Our target was an SRPBCC family protein from Alphaproteobacteria, possibly just one domain of it, with this sequence: MKHADMDAYGVVEAPNVVRFERLLPGPAERIWSYLTEADKRCQWLAGGAMEERVGGAAQLVFRHADFTDETPPDQYREMNENGFVSEGRILEWDPPRVLAMTWPGEGEGSEVRFELFPEGDRVLLVVTHSRLAGRGEMANVSGGWHAHLAVLDAVLSGRPVPPFWARITALEAEYEQRFSQT

The starting design was a minibinder of 69 residues: SDLEALMQTPEFRAFMNRFMNPLRLMMAQYRQMRESGRSSEEELRKMEERIERLKEGYRDGFEKQFLNQ

The two are predicted to dock like this:
Amino acid sequence: MKHADMDAYGVVEAPNVVRFERLLPGPAERIWSYLTEADKRCQWLAGGAMEERVGGAAQLVFRHADFTDETPPDQYREMNENGFVSEGRILEWDPPRVLAMTWPGEGEGSEVRFELFPEGDRVLLVVTHSRLAGRGEMANVSGGWHAHLAVLDAVLSGRPVPPFWARITALEAEYEQRFSQT
Amino acid sequence: SDLEALMQTPEFRAFMNRFMNPLRLMMAQYRQMRESGRSSEEELRKMEERIERLKEGYRDGFEKQFLNQ
């Protein structure tokens, strides 16, 4: 397999589990800082501080206006401007290889695991989102991951932030279609 | 019916899933703020306003996407 497509689709890896793969510019320590440091993580996903240990607090502040000037769809207006704060916990902390944390969601919530595998001057990022409540939530988070990971790749590559809101509605519908079919 | 057909589309299903998750999370946060007794009336009112603006955004989005408003 050649380098992973920057826009490759996430897949259902197991019941209630989705997986994304992205081949990113290295080194792994740089990517790690974009997963763990608030001022870097807000450039593609969410701000908020993390305590750097298993069991530590992991605050995520999802405010899309931090990285895009696009006008959001009306349903995302409040989130884009004022943000949503999640209070979670670190589940795994093995720099610069593995970060896992709780994730906000239905019921008791879900879990996200980031893994970094150096491959020469590039690094394979694997994102595994597990303990999802069902196919609806799986499709929803996958549209988000798809769009957010494209922003991460652009930031790490020194490219302009790609359209985010312009793509989100179509991506979310596409994942509904993909995941409603077996 | 036209309504039944709409409800089967991935666009409609994705739209409805988007609304329920953030609404559920914000409502749970609001309930925790009320039950804890540690939030001021002003903080509670501001959270109520945020929840109403979230609902308004989803209503506006639904109308634009599905009802040609």

The site was mostly helical and rich in acidic side chains. On the target, it took in the stretch from D74 to F84, a loop from P104 to E106, helical residues around G136 and N140, and another helical patch from E172 to S180. The binder faced it with its second and third helices. Every structure and binding effect here came from computation, and none was measured. Each mutant was compared with the parent sequence, meaning the best design up to that point.

We begin with D60W, in the binder's third helix. D60 formed a salt bridge with the target's R77, while also lying against the like-charged D74. Should the binder carry D60W, the prediction ran, its affinity would fall sharply. The mutant could not be placed on the target with confidence, so there were no new contacts to read. Losing the bridge, or fitting a bulky indole between charged residues, may have outweighed any relief from repulsion.

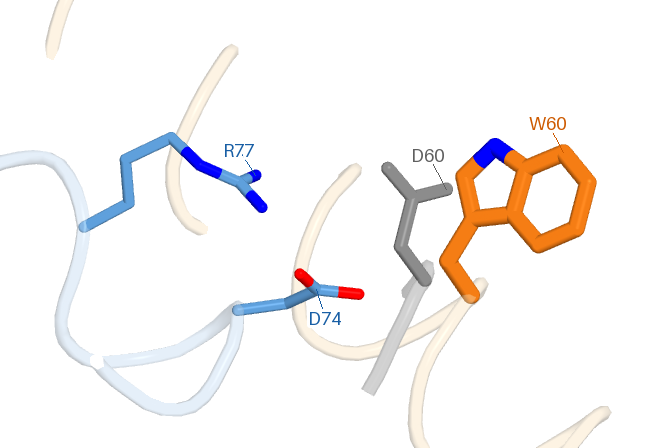
D60W beside the target's D74 and R77, with the old side chain in gray, the new one in orange and target residues in blue. Throughout, dashed lines are the polar contacts of just the one model drawn; the text follows the consensus of the predictions, so the two can differ.

Over in the second helix came N17G. The asparagine rested against the target's G136 and hydrogen-bonded to E176. If N17G was introduced, binding was expected to stay about the same. The glycine made a backbone hydrogen bond to the target's N140, and contacts shifted elsewhere, with the binder's R13 and R18 losing salt bridges while P22 reached the target's Y76. Gains and losses may have balanced, and the parent stayed.

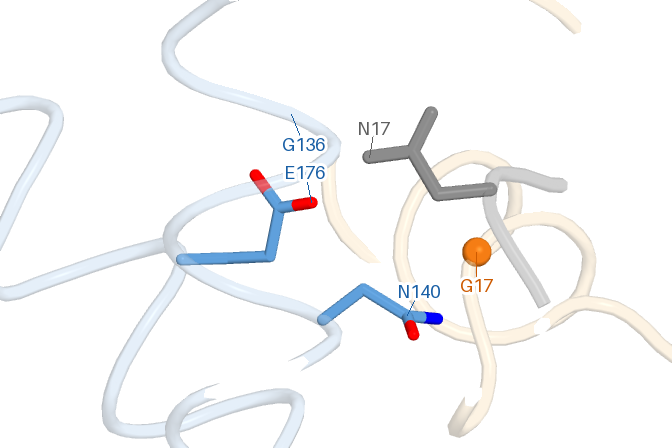
N17G with the target's G136, N140 and E176.

Further along that helix was P22F, at a proline with no steady hold on the target. The P22F mutant was predicted to bind far more avidly than the parent sequence. The new ring settled against the target's Y76 and M79, and the binder's R18 gained hydrogen bonds to N140. Phenylalanine probably covered a hydrophobic patch that proline had left open, and removing a proline may also have steadied the helix. This mutant became the parent.

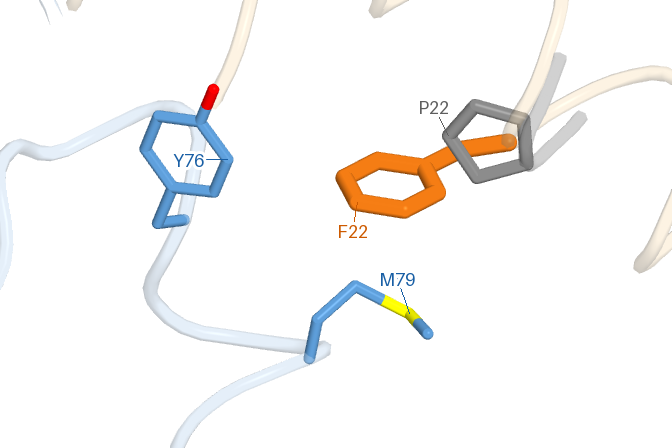
P22F with the target's Y76 and M79.

R53N changed a third-helix arginine that lay along the target's E78 and formed a salt bridge with it. With R53N in the binder, predicted affinity held steady. The shorter, neutral asparagine only grazed E78. The bridge was apparently dispensable, perhaps because the binder's R50 also paired with that glutamate. The parent kept R53.

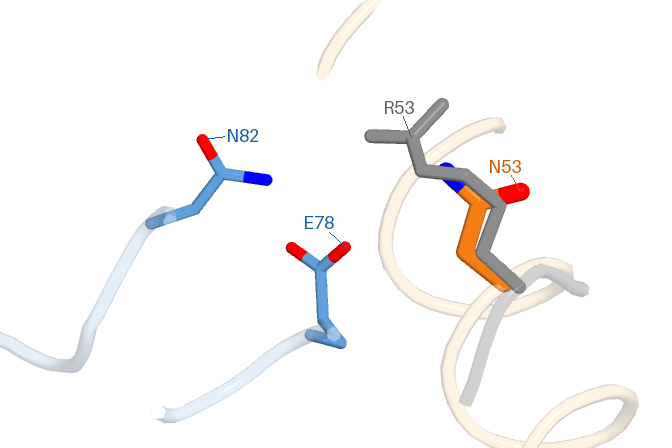
R53N with the target's E78 and N82.

R18E reversed a charge in the second helix. The arginine leaned on the target's Y76 and N140, hydrogen-bonded to both the side chain and backbone of N140, and formed a salt bridge with E172. If R18E was introduced, modelled binding weakened greatly. No reliable arrangement of the complex emerged. A carboxylate here would give up the bridge and likely repel E172, and the mutation was dropped.

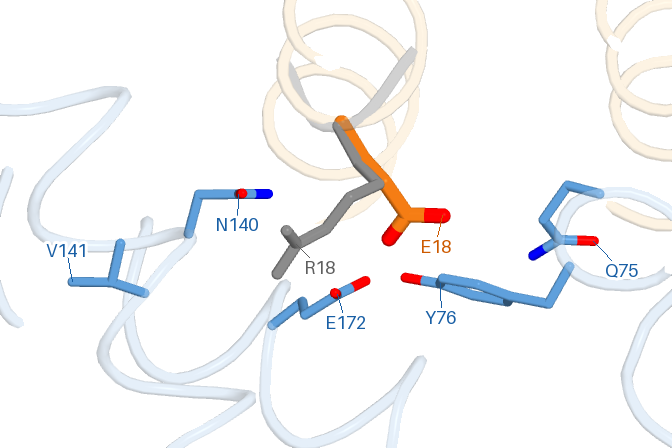
R18E, laid onto the parent's pose, with the target's Y76, N140 and E172.

One residue earlier, N17S shortened the side chain that touched the target's G136 and hydrogen-bonded to E176. This mutant was expected to bind much as the parent sequence did. Serine hydrogen-bonded to the target's N140 instead, while the binder's R18 traded one of its bonds to N140 for another. One polar contact seemed to serve as well as the next, and N17 stayed.

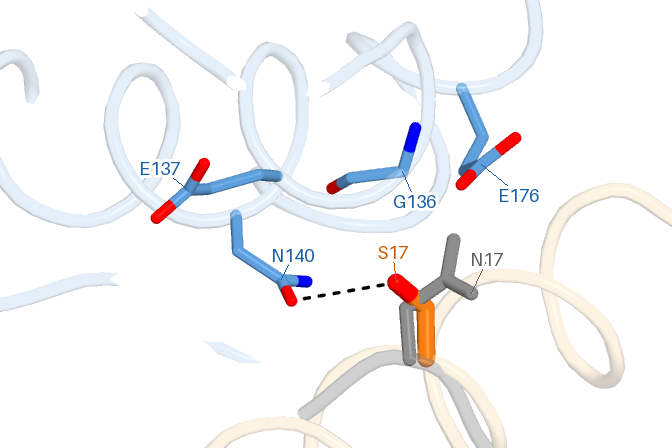
N17S with the target's G136, N140 and E176.

Q8E took us to the first helix, where the glutamine had no lasting contact with the target. Should the binder carry Q8E, its computed affinity would be essentially unchanged. The glutamate found no partner either, and presumably sat too far from the acidic site for its charge to matter. It was not carried forward.

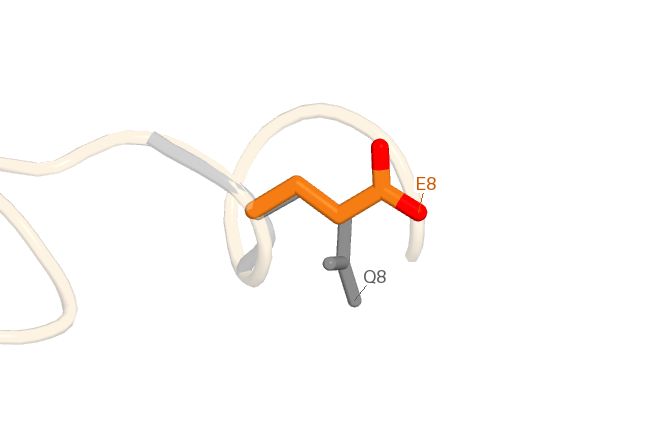
Q8E, with no target residue close enough to be drawn.

Back in the third helix was G61L, at a glycine that just brushed the target's D74 and Q75. Once G61L was introduced, predicted binding became much weaker. Leucine pressed against both residues, but the binder's F15 lost Q75, and its P10 and E11 lost contacts with E176 and A173. A few contacts formed elsewhere, which suggested a shifted binder. The leucine may have acted as a wedge in a tight, polar spot, and the parent kept its glycine.

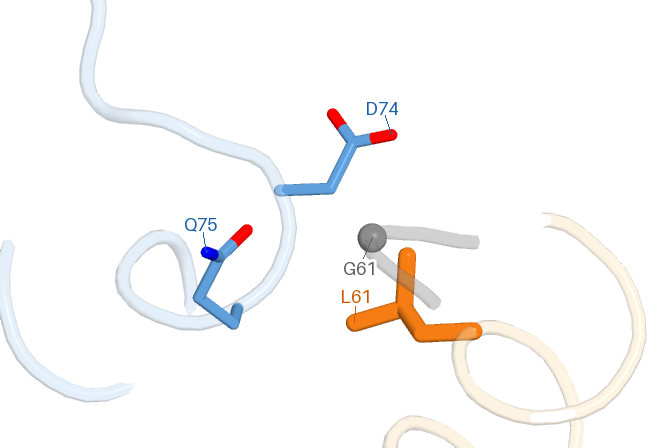
G61L with the target's D74 and Q75.

F22L replaced the ring that lay against the target's Y76 and M79. The F22L mutant was predicted to bind about as avidly as the parent sequence. Leucine kept M79 but not Y76, and the binder's L25 picked up the target's P104. Taken with the proline result, this suggested that position 22 needed a sizeable hydrophobic side chain, though not necessarily an aromatic one. F22 remained.

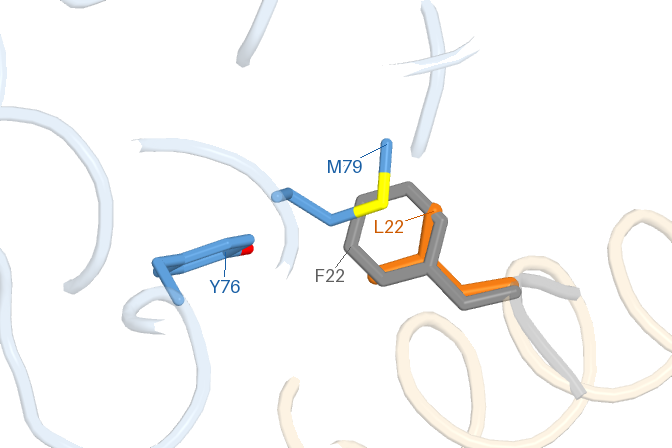
F22L with the target's Y76 and M79.

A turn along the helix came M26F. In the current parent, the methionine made only glancing contact with the target's M79. With M26F in the binder, predicted affinity rose clearly. The phenylalanine nestled against the target's E78, M79 and F84, and the neighboring L25 gained contact with P104. A broad, rigid ring probably filled this space better than flexible methionine, extending the hydrophobic patch beside F22. This became the parent sequence, carrying P22F+M26F.

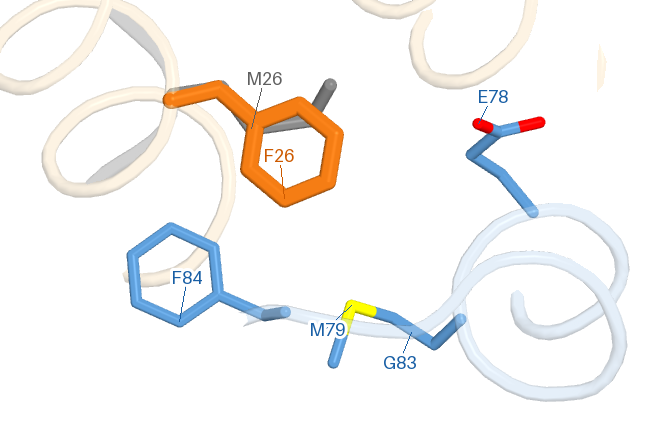
M26F with the target's E78, M79 and F84.

N17S was then made on this new background, where the asparagine's contact was a hydrogen bond to the target's E176. If N17S was introduced here, binding was expected to remain about level. Serine lay against the target's G136 and hydrogen-bonded to its backbone and to N140. As with the earlier changes at this position, the new contacts seemed merely to substitute for the old, so N17 was retained.

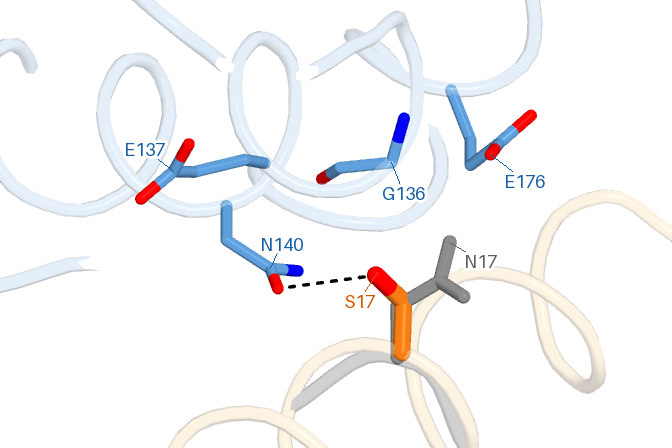
N17S on the P22F+M26F background, with the target's G136, N140 and E176.

E63R swapped a negative charge for a positive one at a third-helix position with no steady target contact. The E63R mutant was modelled as binding much like the parent sequence. Arginine did not engage the target either. Extra positive charge evidently did little without a partner in reach, and the parent was unchanged.

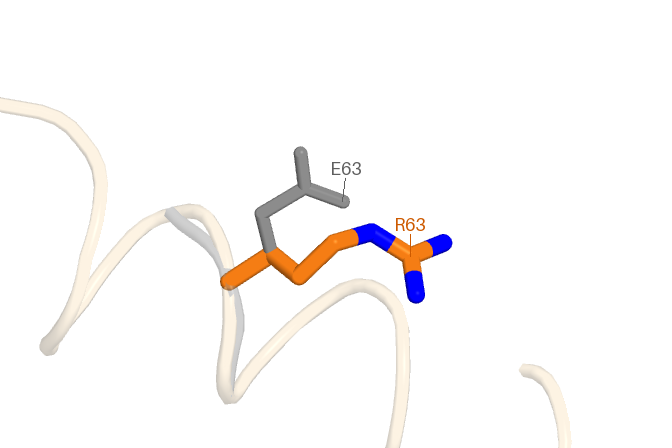
E63R, with no target residue near enough to be shown.

A28G removed a methyl group from the second helix, at an alanine that made no consistent contact with the target. Should the binder carry A28G, its affinity was predicted to hold steady. Glycine likewise touched nothing on the target. It tends to destabilize helices, but no such cost was evident here, and A28 stayed.

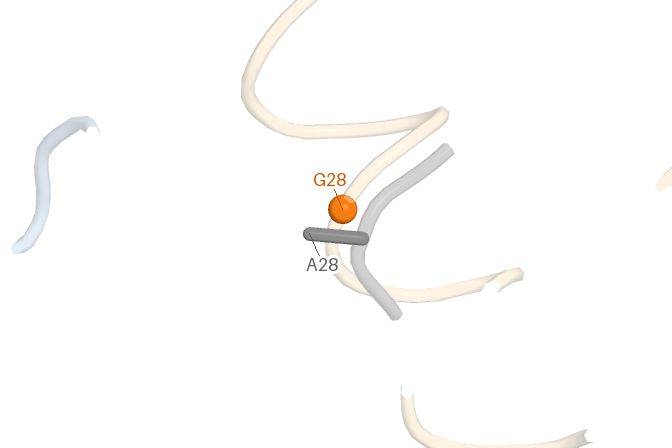
A28G, with no target residue within drawing distance.

R24L altered a second-helix arginine that lay against E106, in the target's loop, and formed a salt bridge with it. If R24L was introduced, computed binding stayed about the same. Leucine made no lasting contact, so the bridge vanished without apparent cost. Ion pairs exposed to water often contribute little, and this may have been one of them. The parent kept R24.

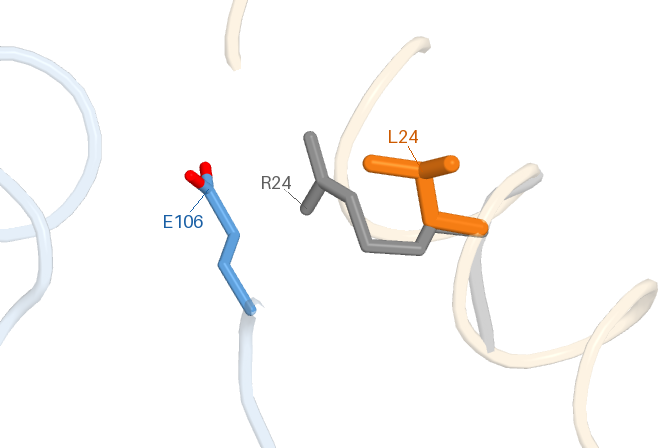
R24L with the target's E106.

R18K returned to the arginine that touched the target's Y76, hydrogen-bonded with N140 and paired with E172. The R18K mutant was expected to bind just about as the parent sequence did. Lysine engaged the same three residues and preserved the salt bridge. Set beside R18E, this suggested that a long, positively charged side chain was what counted, and either basic residue could supply it. R18 stayed in place.

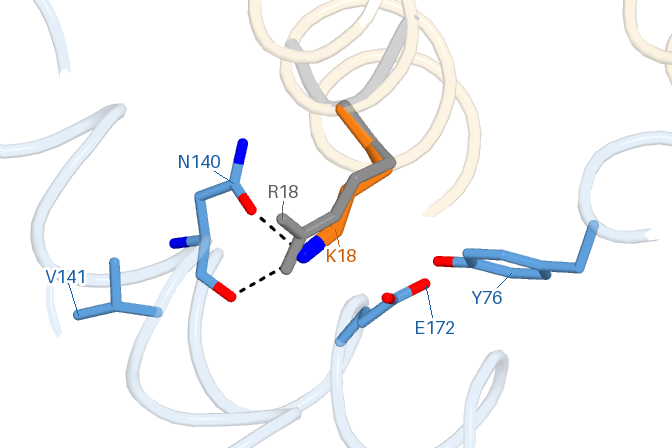
R18K with the target's Y76, N140 and E172.

F15A cut back a second-helix phenylalanine that rested on the target's Q75. With F15A in the binder, predicted affinity fell steeply. Alanine no longer held on to the target, and the backbone hydrogen bond between the binder's G57 and Q75 disappeared too. A new bond from the binder's Q65 to Q75 did not appear to compensate. The ring had probably both covered Q75 and supported the third helix beside it, so F15 was kept.

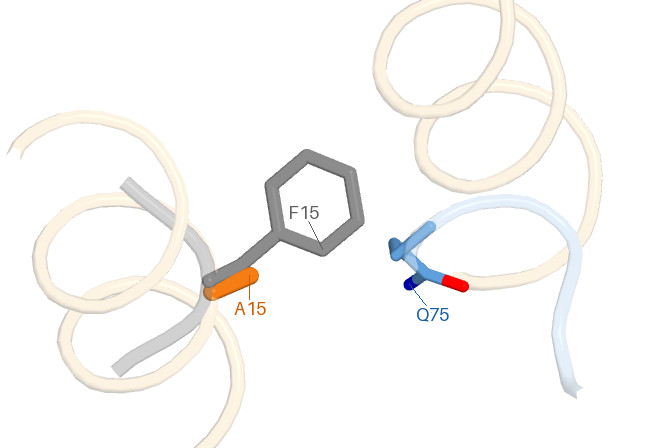
F15A with the target's Q75.

F15T put a small, branched, polar residue in place of that same ring against the target's Q75. If F15T was introduced, binding was predicted to weaken clearly. Threonine scarcely reached Q75, and again the binder's G57 lost its backbone bond while Q65 gained a hydrogen bond. The loss was less severe than with alanine, perhaps because threonine retained a little bulk. The parent again kept F15.

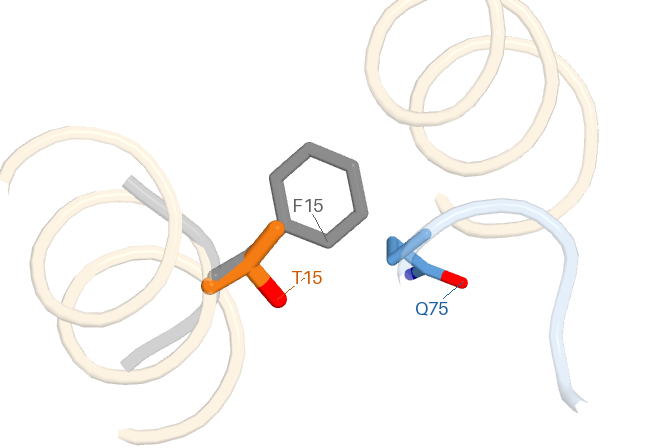
F15T with the target's Q75.

The best design overall was therefore P22F+M26F, with a confidently modelled interface and predicted binding far better than that of the start. Its sequence was: SDLEALMQTPEFRAFMNRFMNFLRLFMAQYRQMRESGRSSEEELRKMEERIERLKEGYRDGFEKQFLNQ

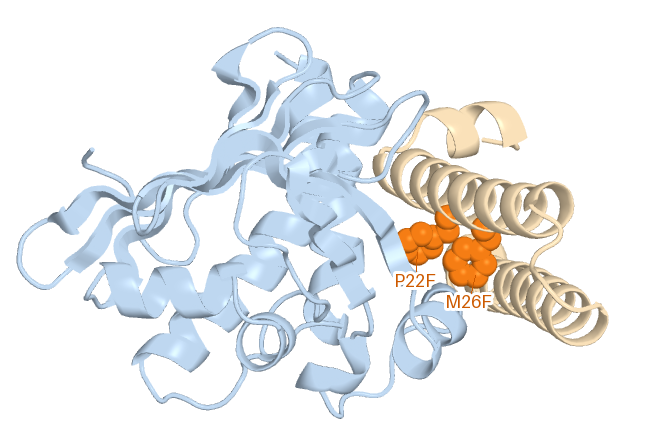
The final complex, with the target in pale blue, the binder in pale orange and the side chains that differ from the start as orange spheres.

So what did this target want from a binder? Above all, the predictions favored hydrophobic cover for its Y76, M79 and F84, supplied by phenylalanine or leucine at binder position 22 and phenylalanine at 26. They also favored a large ring at binder position 15 against the target's Q75, arginine or lysine at 18 to reach N140 and E172, glycine at 61 beside D74 and Q75, and aspartate over tryptophan at 60, opposite R77.

The binder's positions 8, 17, 24, 28, 53 and 63 tolerated the substitutions tried, even where a salt bridge was lost. Other contacts, including those of its R13, L25, R50 and Y58, were never tested by mutation. What the predictions argued for avoiding in the binder was a negative charge at 18, a small side chain at 15, proline at 22, and added bulk at 60 or 61.